Client: What surface does this minibinder cover on its target, the Centromere protein J C-terminal domain-containing protein from an unclassified Curtobacterium?

The target sequence, possibly one domain of the protein: MPGRRTDTIDNTIYRDSRHDMHREDGPAVHWLDGTALWYIHGKLHRDGGPAIEHPTGKEEWYQHGKRHRDNGPAVTWPDGTTETWHHGVRQDLSNGEAAEN

The starting binder, 87 residues long: MSVEEYAERELNRILKEMGANDPLVRELIREYFERFLYEAAELSSNEERRRLAAEFFREFSKVMSDAAVKAYFMELLLKALRAFEEQ

Structure prediction before any mutation:
């Protein structure tokens, strides 16, 4: 099901029949600040694109609720900075640095 | 169930889905969510509760820049609003 629209908490939200955030053909959540978030059955997820698009141009890729991208960085900033993540685990940290989330 | 017990249960569920997160972030979410629950319980209408939730999301957004963390806080608020509506 493509999801059913409601407006609440200063945003537009699409939900499945169990009331989890969900939309198959676009973002399931659109915040007033312009942030768009893609969900499938309550989990951040998008095939073929970032699951979070920020109004600043920052992009974040998620699969099944975890930061992930098969081919390329899962987080990109408009200044060219990137982060590589696979299944919620950061891949491009310097030796000895902890991931920040 | 008390506010604290409800908040603990919901936070444990959501924070597991977030993955590895800073303990300070977890405590910040708990602080805002518990305050919301206590204040919402004192209101007499769901319209007032929805307005309060919007206020809490805006205030949380001032101290939290990570969109995924903000989205989890929004999910907590939405689920709590639904619980109040079903009373």

Consultant: It covers a face of strands and loops, with hydrophobic side chains flanked by charged ones. Every structure and change in binding here is computed, with nothing measured at the bench.

Target I9, in a loop, meets binder A53, A54 and F57 from helix 3 and L77, L78 and L81 from helix 4. Target W31, on a strand, meets binder F57, A67, K70, A71 and M74. Binder R58, D66 and K70 form salt bridges with target D10, R67 and D33, respectively. Each trial is compared with the parent sequence, meaning the best design up to that point.

Client: The first trial swaps binder A to N at position 54 and K to V at position 70. What happens?

Consultant: Predicted binding is much weaker. In the parent, A54 rests against target I9, while K70 lies along target W31 and pairs with D33. Valine cannot make that salt bridge, and asparagine may crowd I9, but the variant has no reliable placement to confirm either cause.

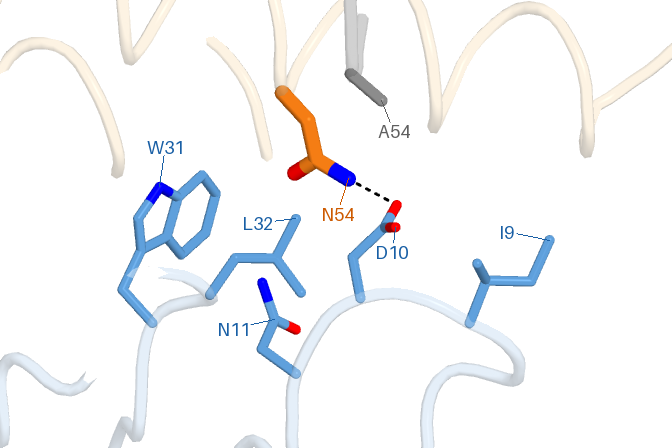
A to N at position 54 near target I9, D10 and N11, with the old side chain gray, the new one orange and target residues blue. Here and below, any dashes link polar atoms that lie close in one sampled model; the text goes by what most predictions agree on, which may be fewer bonds.

Client: What about D to S at position 66 with A to E at position 67?

Consultant: That scores far below the parent sequence, and its docking is uncertain. Serine removes the charge that the binder's loop offers target R67. Glutamate puts an acid where A67 meets target W31 and I52, probably a poor match for those hydrophobic side chains.

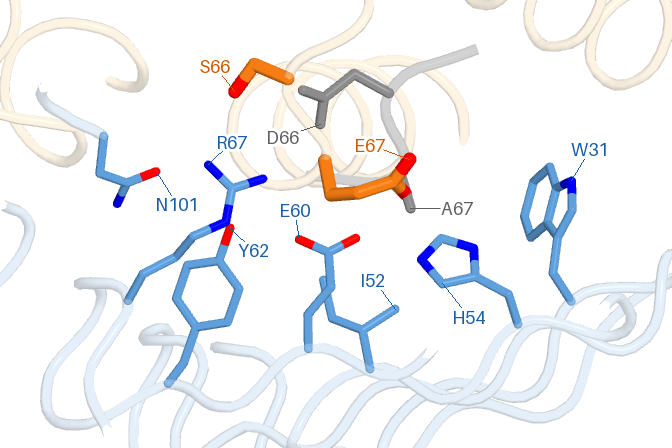
A to E at position 67 and D to S at position 66, with target W31, I52, E60 and R67.

Client: And A to Y at position 67 with L to N at position 77?

Consultant: The modelled interaction gets much weaker, leaving no dependable structure. Tyrosine may be too large for alanine's place against target W31 and I52, and asparagine is a polar substitute for the leucine covering target I9.

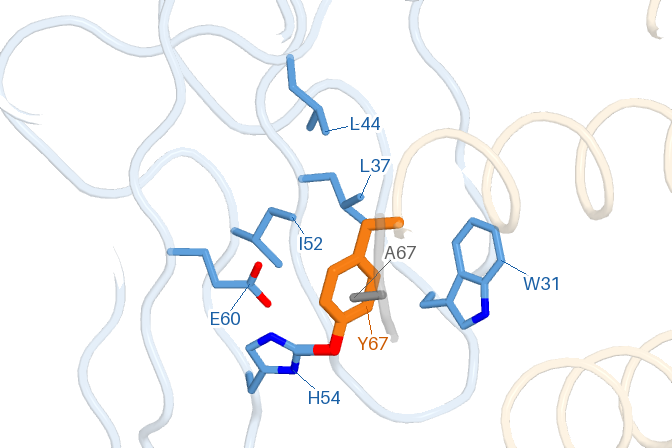
A to Y at position 67, with target W31, I52 and H54.

Client: How do F to L at position 57 and A to W at position 71 fare?

Consultant: They come out far behind in the prediction, with no trustworthy binding arrangement. Binder F57 spans target I9 and W31, which leucine may do less well. Binder A71 already touches W31 with only a methyl side chain, so tryptophan plausibly crowds the interface.

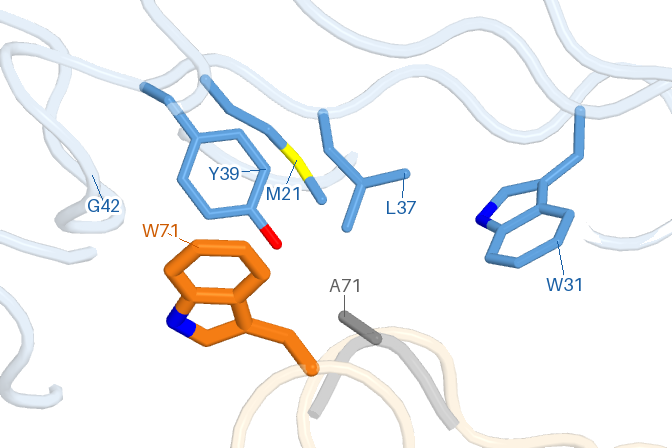
A to W at position 71, with target M21, W31, L37 and Y39.

Client: Next is F to M at position 57 with Y to N at position 72.

Consultant: Predicted binding is weaker. Methionine still reaches target I9 and W31, and position 72 only grazes the target before and after. Elsewhere, binder A53 loses I9, and A67 and A71 lose W31. New contacts form with target Y39 and I13, but binder E75 approaches the like-charged target D20. This rearrangement may explain the loss.

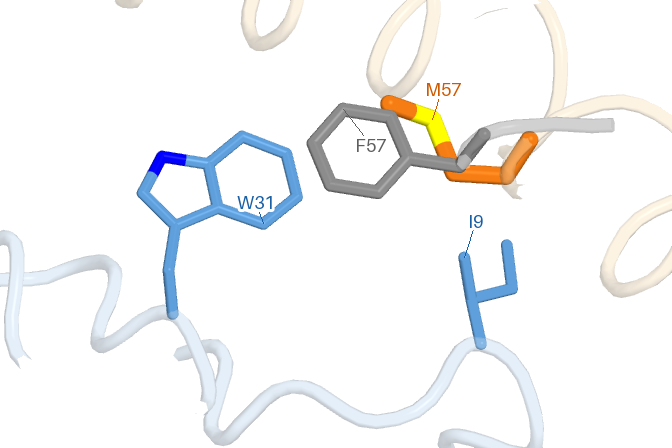
F to M at position 57, with target I9 and W31.

Client: What comes of K to R at position 70 and R to Q at position 82?

Consultant: The modelled interaction gets stronger, and both swaps enter the parent sequence. R70 keeps lysine's contact with target W31 and its salt bridge to D33, while Q82 sits against target H19 as arginine does. Binder L78 loses target T8. Arginine's flat, charged end may suit an aromatic ring beside an aspartate, but the contacts don't show which swap helps.

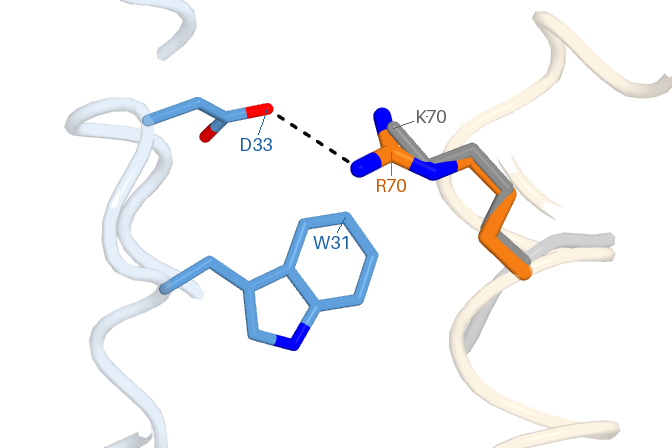
K to R at position 70, with target W31 and D33.

Client: And A to H at position 67 with M to I at position 74?

Consultant: This variant scores far below the parent sequence and cannot be placed reliably. Histidine adds bulk and polarity against target W31 and I52. Branched isoleucine may also fail to follow flexible M74 across target V29 and W31.

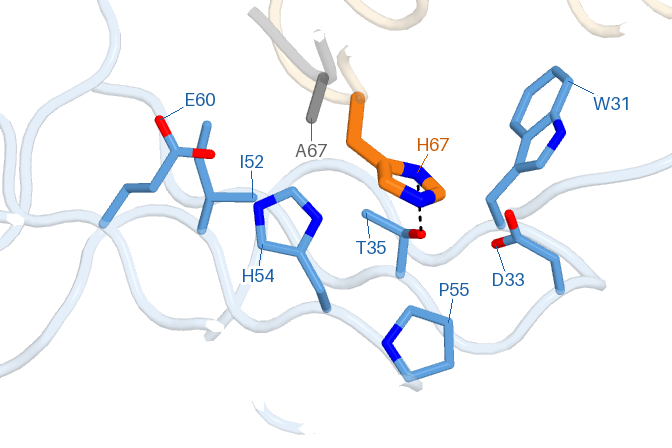
A to H at position 67, with target W31, I52, H54 and E60.

Client: What about N to E at position 12 and G to E at position 19?

Consultant: They come out ahead in the prediction, and both are carried forward. Position 12, in helix 1, has no lasting target contact either way. Position 19, in a loop, gives up a faint touch on target E100, and binder D66 loses its salt bridge to target R67. The contacts don't explain this gain.

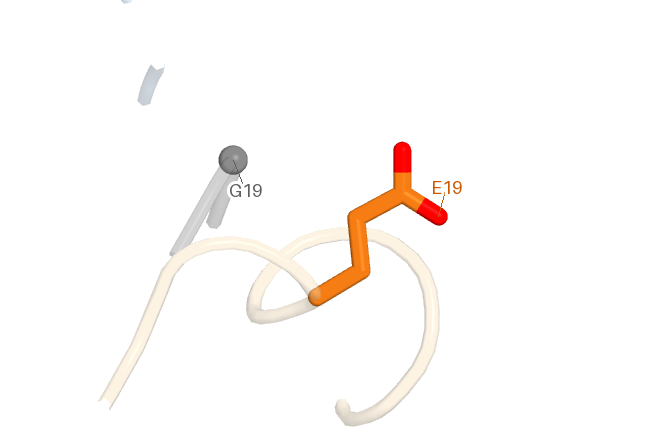
G to E at position 19, with the earlier binder superimposed on the variant's pose and no target residue near enough to draw.

Client: How about A to N at position 71 with L to I at position 78?

Consultant: Predicted binding is much weaker. N71 adds hydrogen bonds to target W31 and Y39, and salt bridges form elsewhere with target R15 and R67. However, position 78 leaves target I9, I13 and M21 for D7, binder A53 and A54 lose I9, and binder E17 loses target K43. The new polar contacts apparently cannot repay those losses.

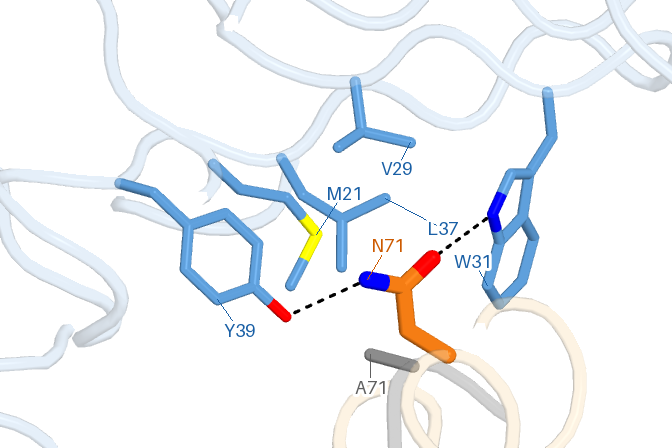
A to N at position 71, with target M21, W31, L37 and Y39.

Client: Then R to H at position 58 and R to K at position 70?

Consultant: The modelled interaction gets much weaker. Histidine loses arginine's salt bridge to target D10, and binder A54 parts from I9 and D10. Lysine stays against target W31 but misses D33. Since lysine makes that bridge in the starting design, the loss may reflect a wider shift when both swaps come together.

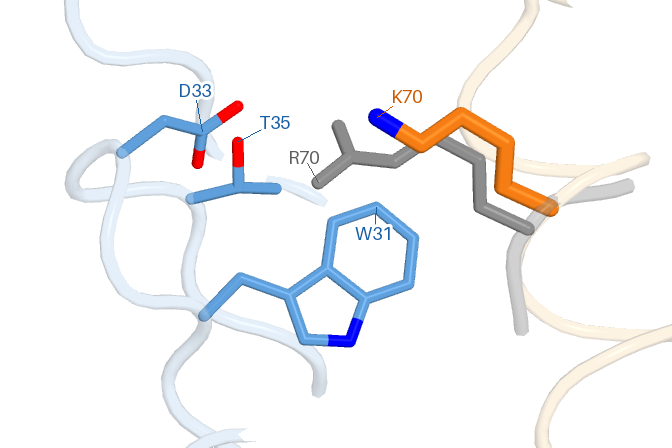
R to K at position 70, with target W31, D33 and T35.

Client: What do E to S at position 31 and A to L at position 68 do?

Consultant: Predicted binding is stronger, and the parent sequence takes both. Binder position 31, in helix 2, makes no consistent contact before or after. A68 only brushes target I52 and Y62, whereas leucine settles against the Y62 ring. That added hydrophobic contact is a likely reason, though neither swap is tested alone.

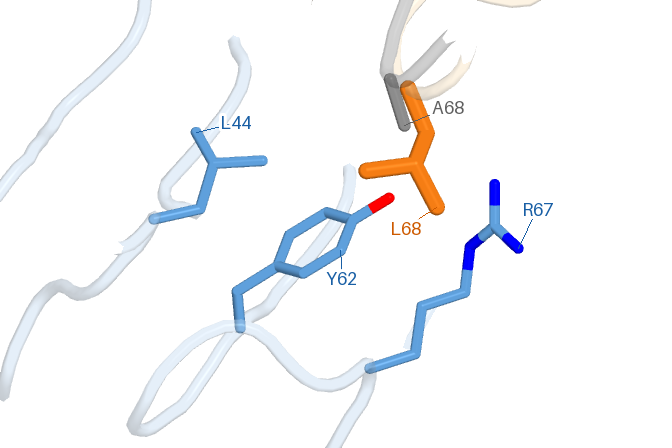
A to L at position 68, with target L44, Y62 and R67.

Client: And F to M at position 57 with A to I at position 67?

Consultant: They come out far behind in the prediction. Methionine again holds target I9 and W31, but I67 loses W31 and I52, merely skimming target T35, L37 and H54. Binder E75 leaves target M21 and nears the negative D20. Isoleucine may not fit alanine's space, although M57 also appears in an earlier loss.

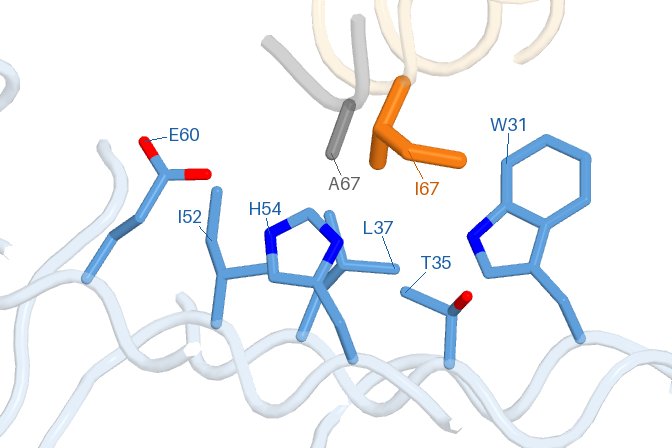
A to I at position 67, with target W31, T35, L37, I52 and H54.

Client: What about A to G at position 67 with R to M at position 70?

Consultant: That scores far below the parent sequence, with no credible docking. Glycine removes the methyl group touching target W31 and I52 and may loosen helix 4. Methionine has no charge to pair with target D33. Either could be responsible.

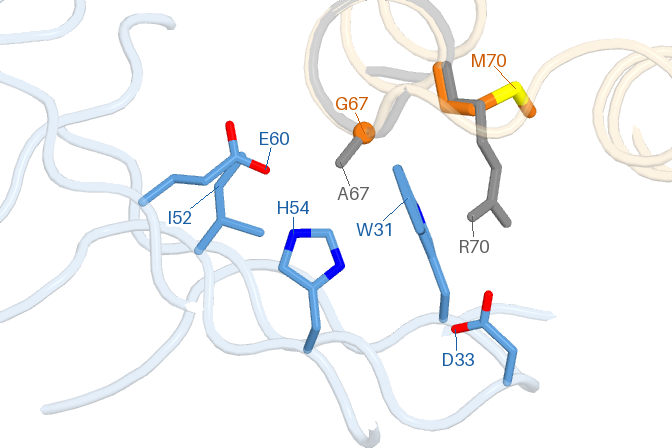
A to G at position 67 and R to M at position 70, overlaid on the parent's pose, with target W31, D33 and I52.

Client: Next, M to N at position 74 and L to T at position 81.

Consultant: The modelled interaction gets much weaker. M74 lies against target N11 and W31, while asparagine makes only glancing contacts. Threonine loses leucine's hold on target I9, and binder A53, A54 and F57 lose I9 too. Shorter, polar side chains seem unable to fill this part of the interface.

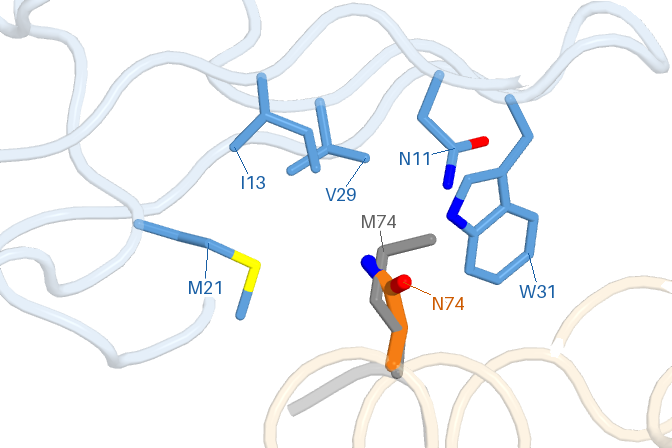
M to N at position 74, with target N11, M21, V29 and W31.

Client: How do E to F at position 75 and Q to G at position 82 compare?

Consultant: Predicted binding is much weaker, and the binder's position becomes uncertain. In the parent, E75 touches target M21 and Q82 touches target H19. Phenylalanine might seem a good partner for methionine, but its rigid ring may not fit, and glycine leaves no side chain for H19.

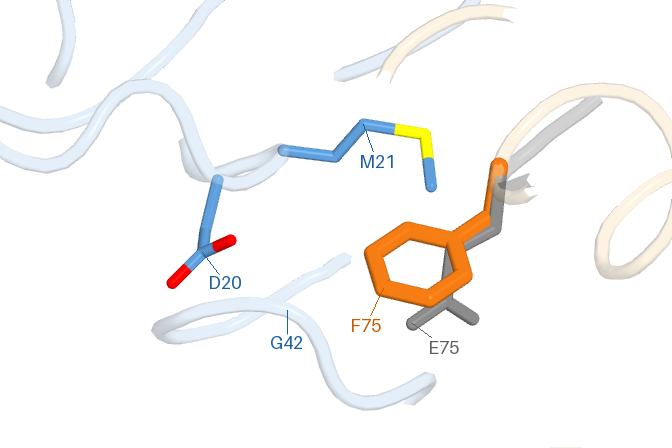
E to F at position 75, overlaid on the parent's pose, with target D20, M21 and G42.

Client: And E to L at position 17 with A to V at position 54?

Consultant: The pair comes out behind in the prediction. Leucine gives up the salt bridge from helix 1 to target K43. Valine keeps alanine's contacts with target I9 and D10, while binder M74 trades target N11 for M21 and L78 gains target T8. The missing bridge is a plausible cause, though valine's bulk may contribute.

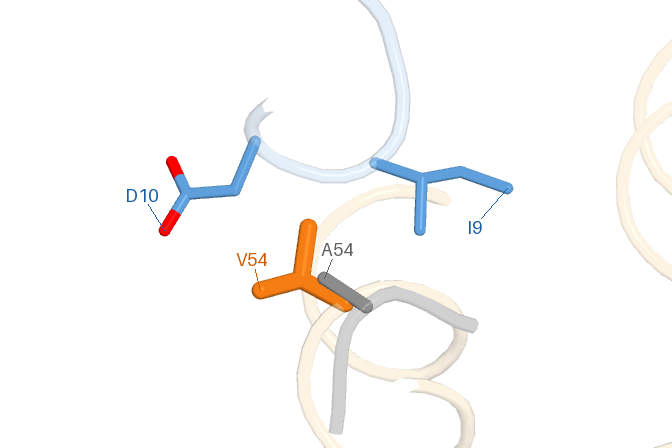
A to V at position 54, with target I9 and D10.

Client: What about A to G at position 54 and Q to E at position 82?

Consultant: That scores below the parent sequence. Glutamate still meets target H19, but glycine hardly reaches target I9 and D10. Losing alanine's methyl group probably costs packing and helix stability, although the new charge at position 82 could also matter.

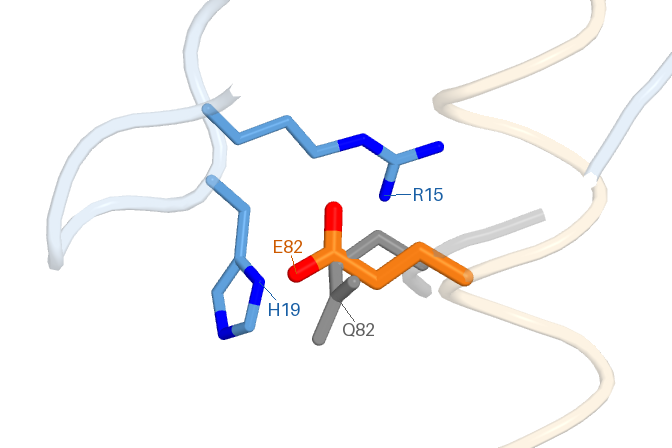
Q to E at position 82, with target R15 and H19.

Client: And D to N at position 66 with E to Y at position 75?

Consultant: The modelled interaction gets much weaker, with no well-defined complex. Binder D66 only grazes target R67 in this parent, so suspicion falls more on the aromatic ring replacing E75 beside target M21. That agrees with the phenylalanine trial, but remains an inference.

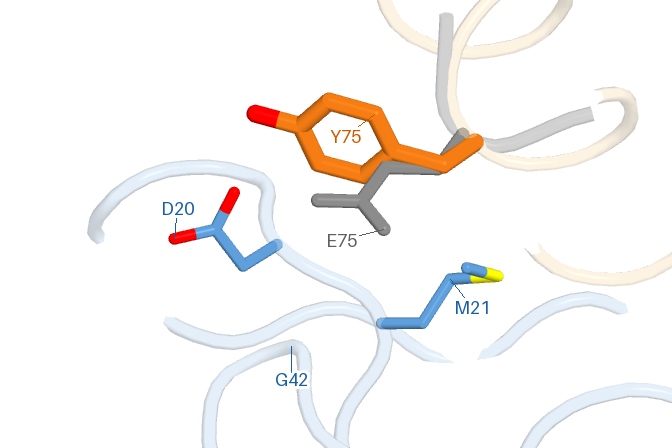
E to Y at position 75, with target D20, M21 and G42.

Client: Which design is best overall?

Consultant: The one carrying N to E at position 12, G to E at position 19, E to S at position 31, A to L at position 68, K to R at position 70 and R to Q at position 82. Its predicted binding is much stronger than the starting design's, and its interface is modelled with confidence.

Its sequence: MSVEEYAERELERILKEMEANDPLVRELIRSYFERFLYEAAELSSNEERRRLAAEFFREFSKVMSDALVRAYFMELLLKALQAFEEQ

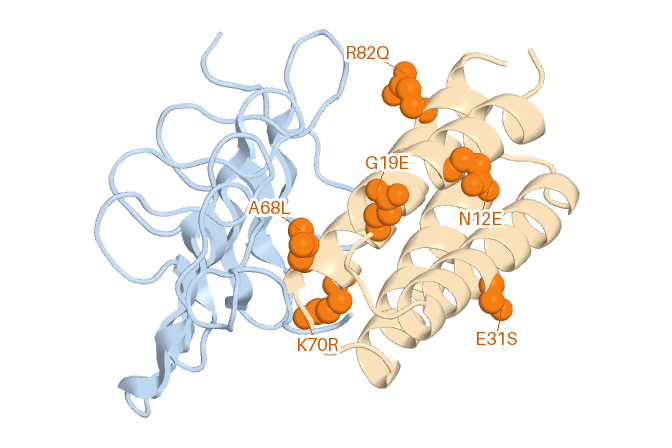
The whole final complex, with the target pale blue, the binder pale orange and side chains that differ from the start as orange spheres.

Client: So what does this target want from a binder?

Consultant: The predictions favor close hydrophobic packing around target I9 and W31. On the binder, that means alanine at 53, 54, 67 and 71, phenylalanine at 57 spanning both, methionine at 74, and leucine at 77, 78 and 81 around I9. Leucine at 68 extends the patch to target Y62.

Around that core, they favor binder R58 and R70 opposite target D10 and D33, and binder E17 opposite target K43. The best design also pairs its K79 with target D20 and rests its E75 and Q82 against target M21 and H19.

They argue against replacing alanine at 54, 67 or 71 with anything larger, putting glycine at 54, 67 or 82, placing short polar residues at 74, 77 or 81, adding an aromatic ring at 75, or removing the charges facing target D10 and D33. Because every trial combines two swaps, each single-position preference is an inference.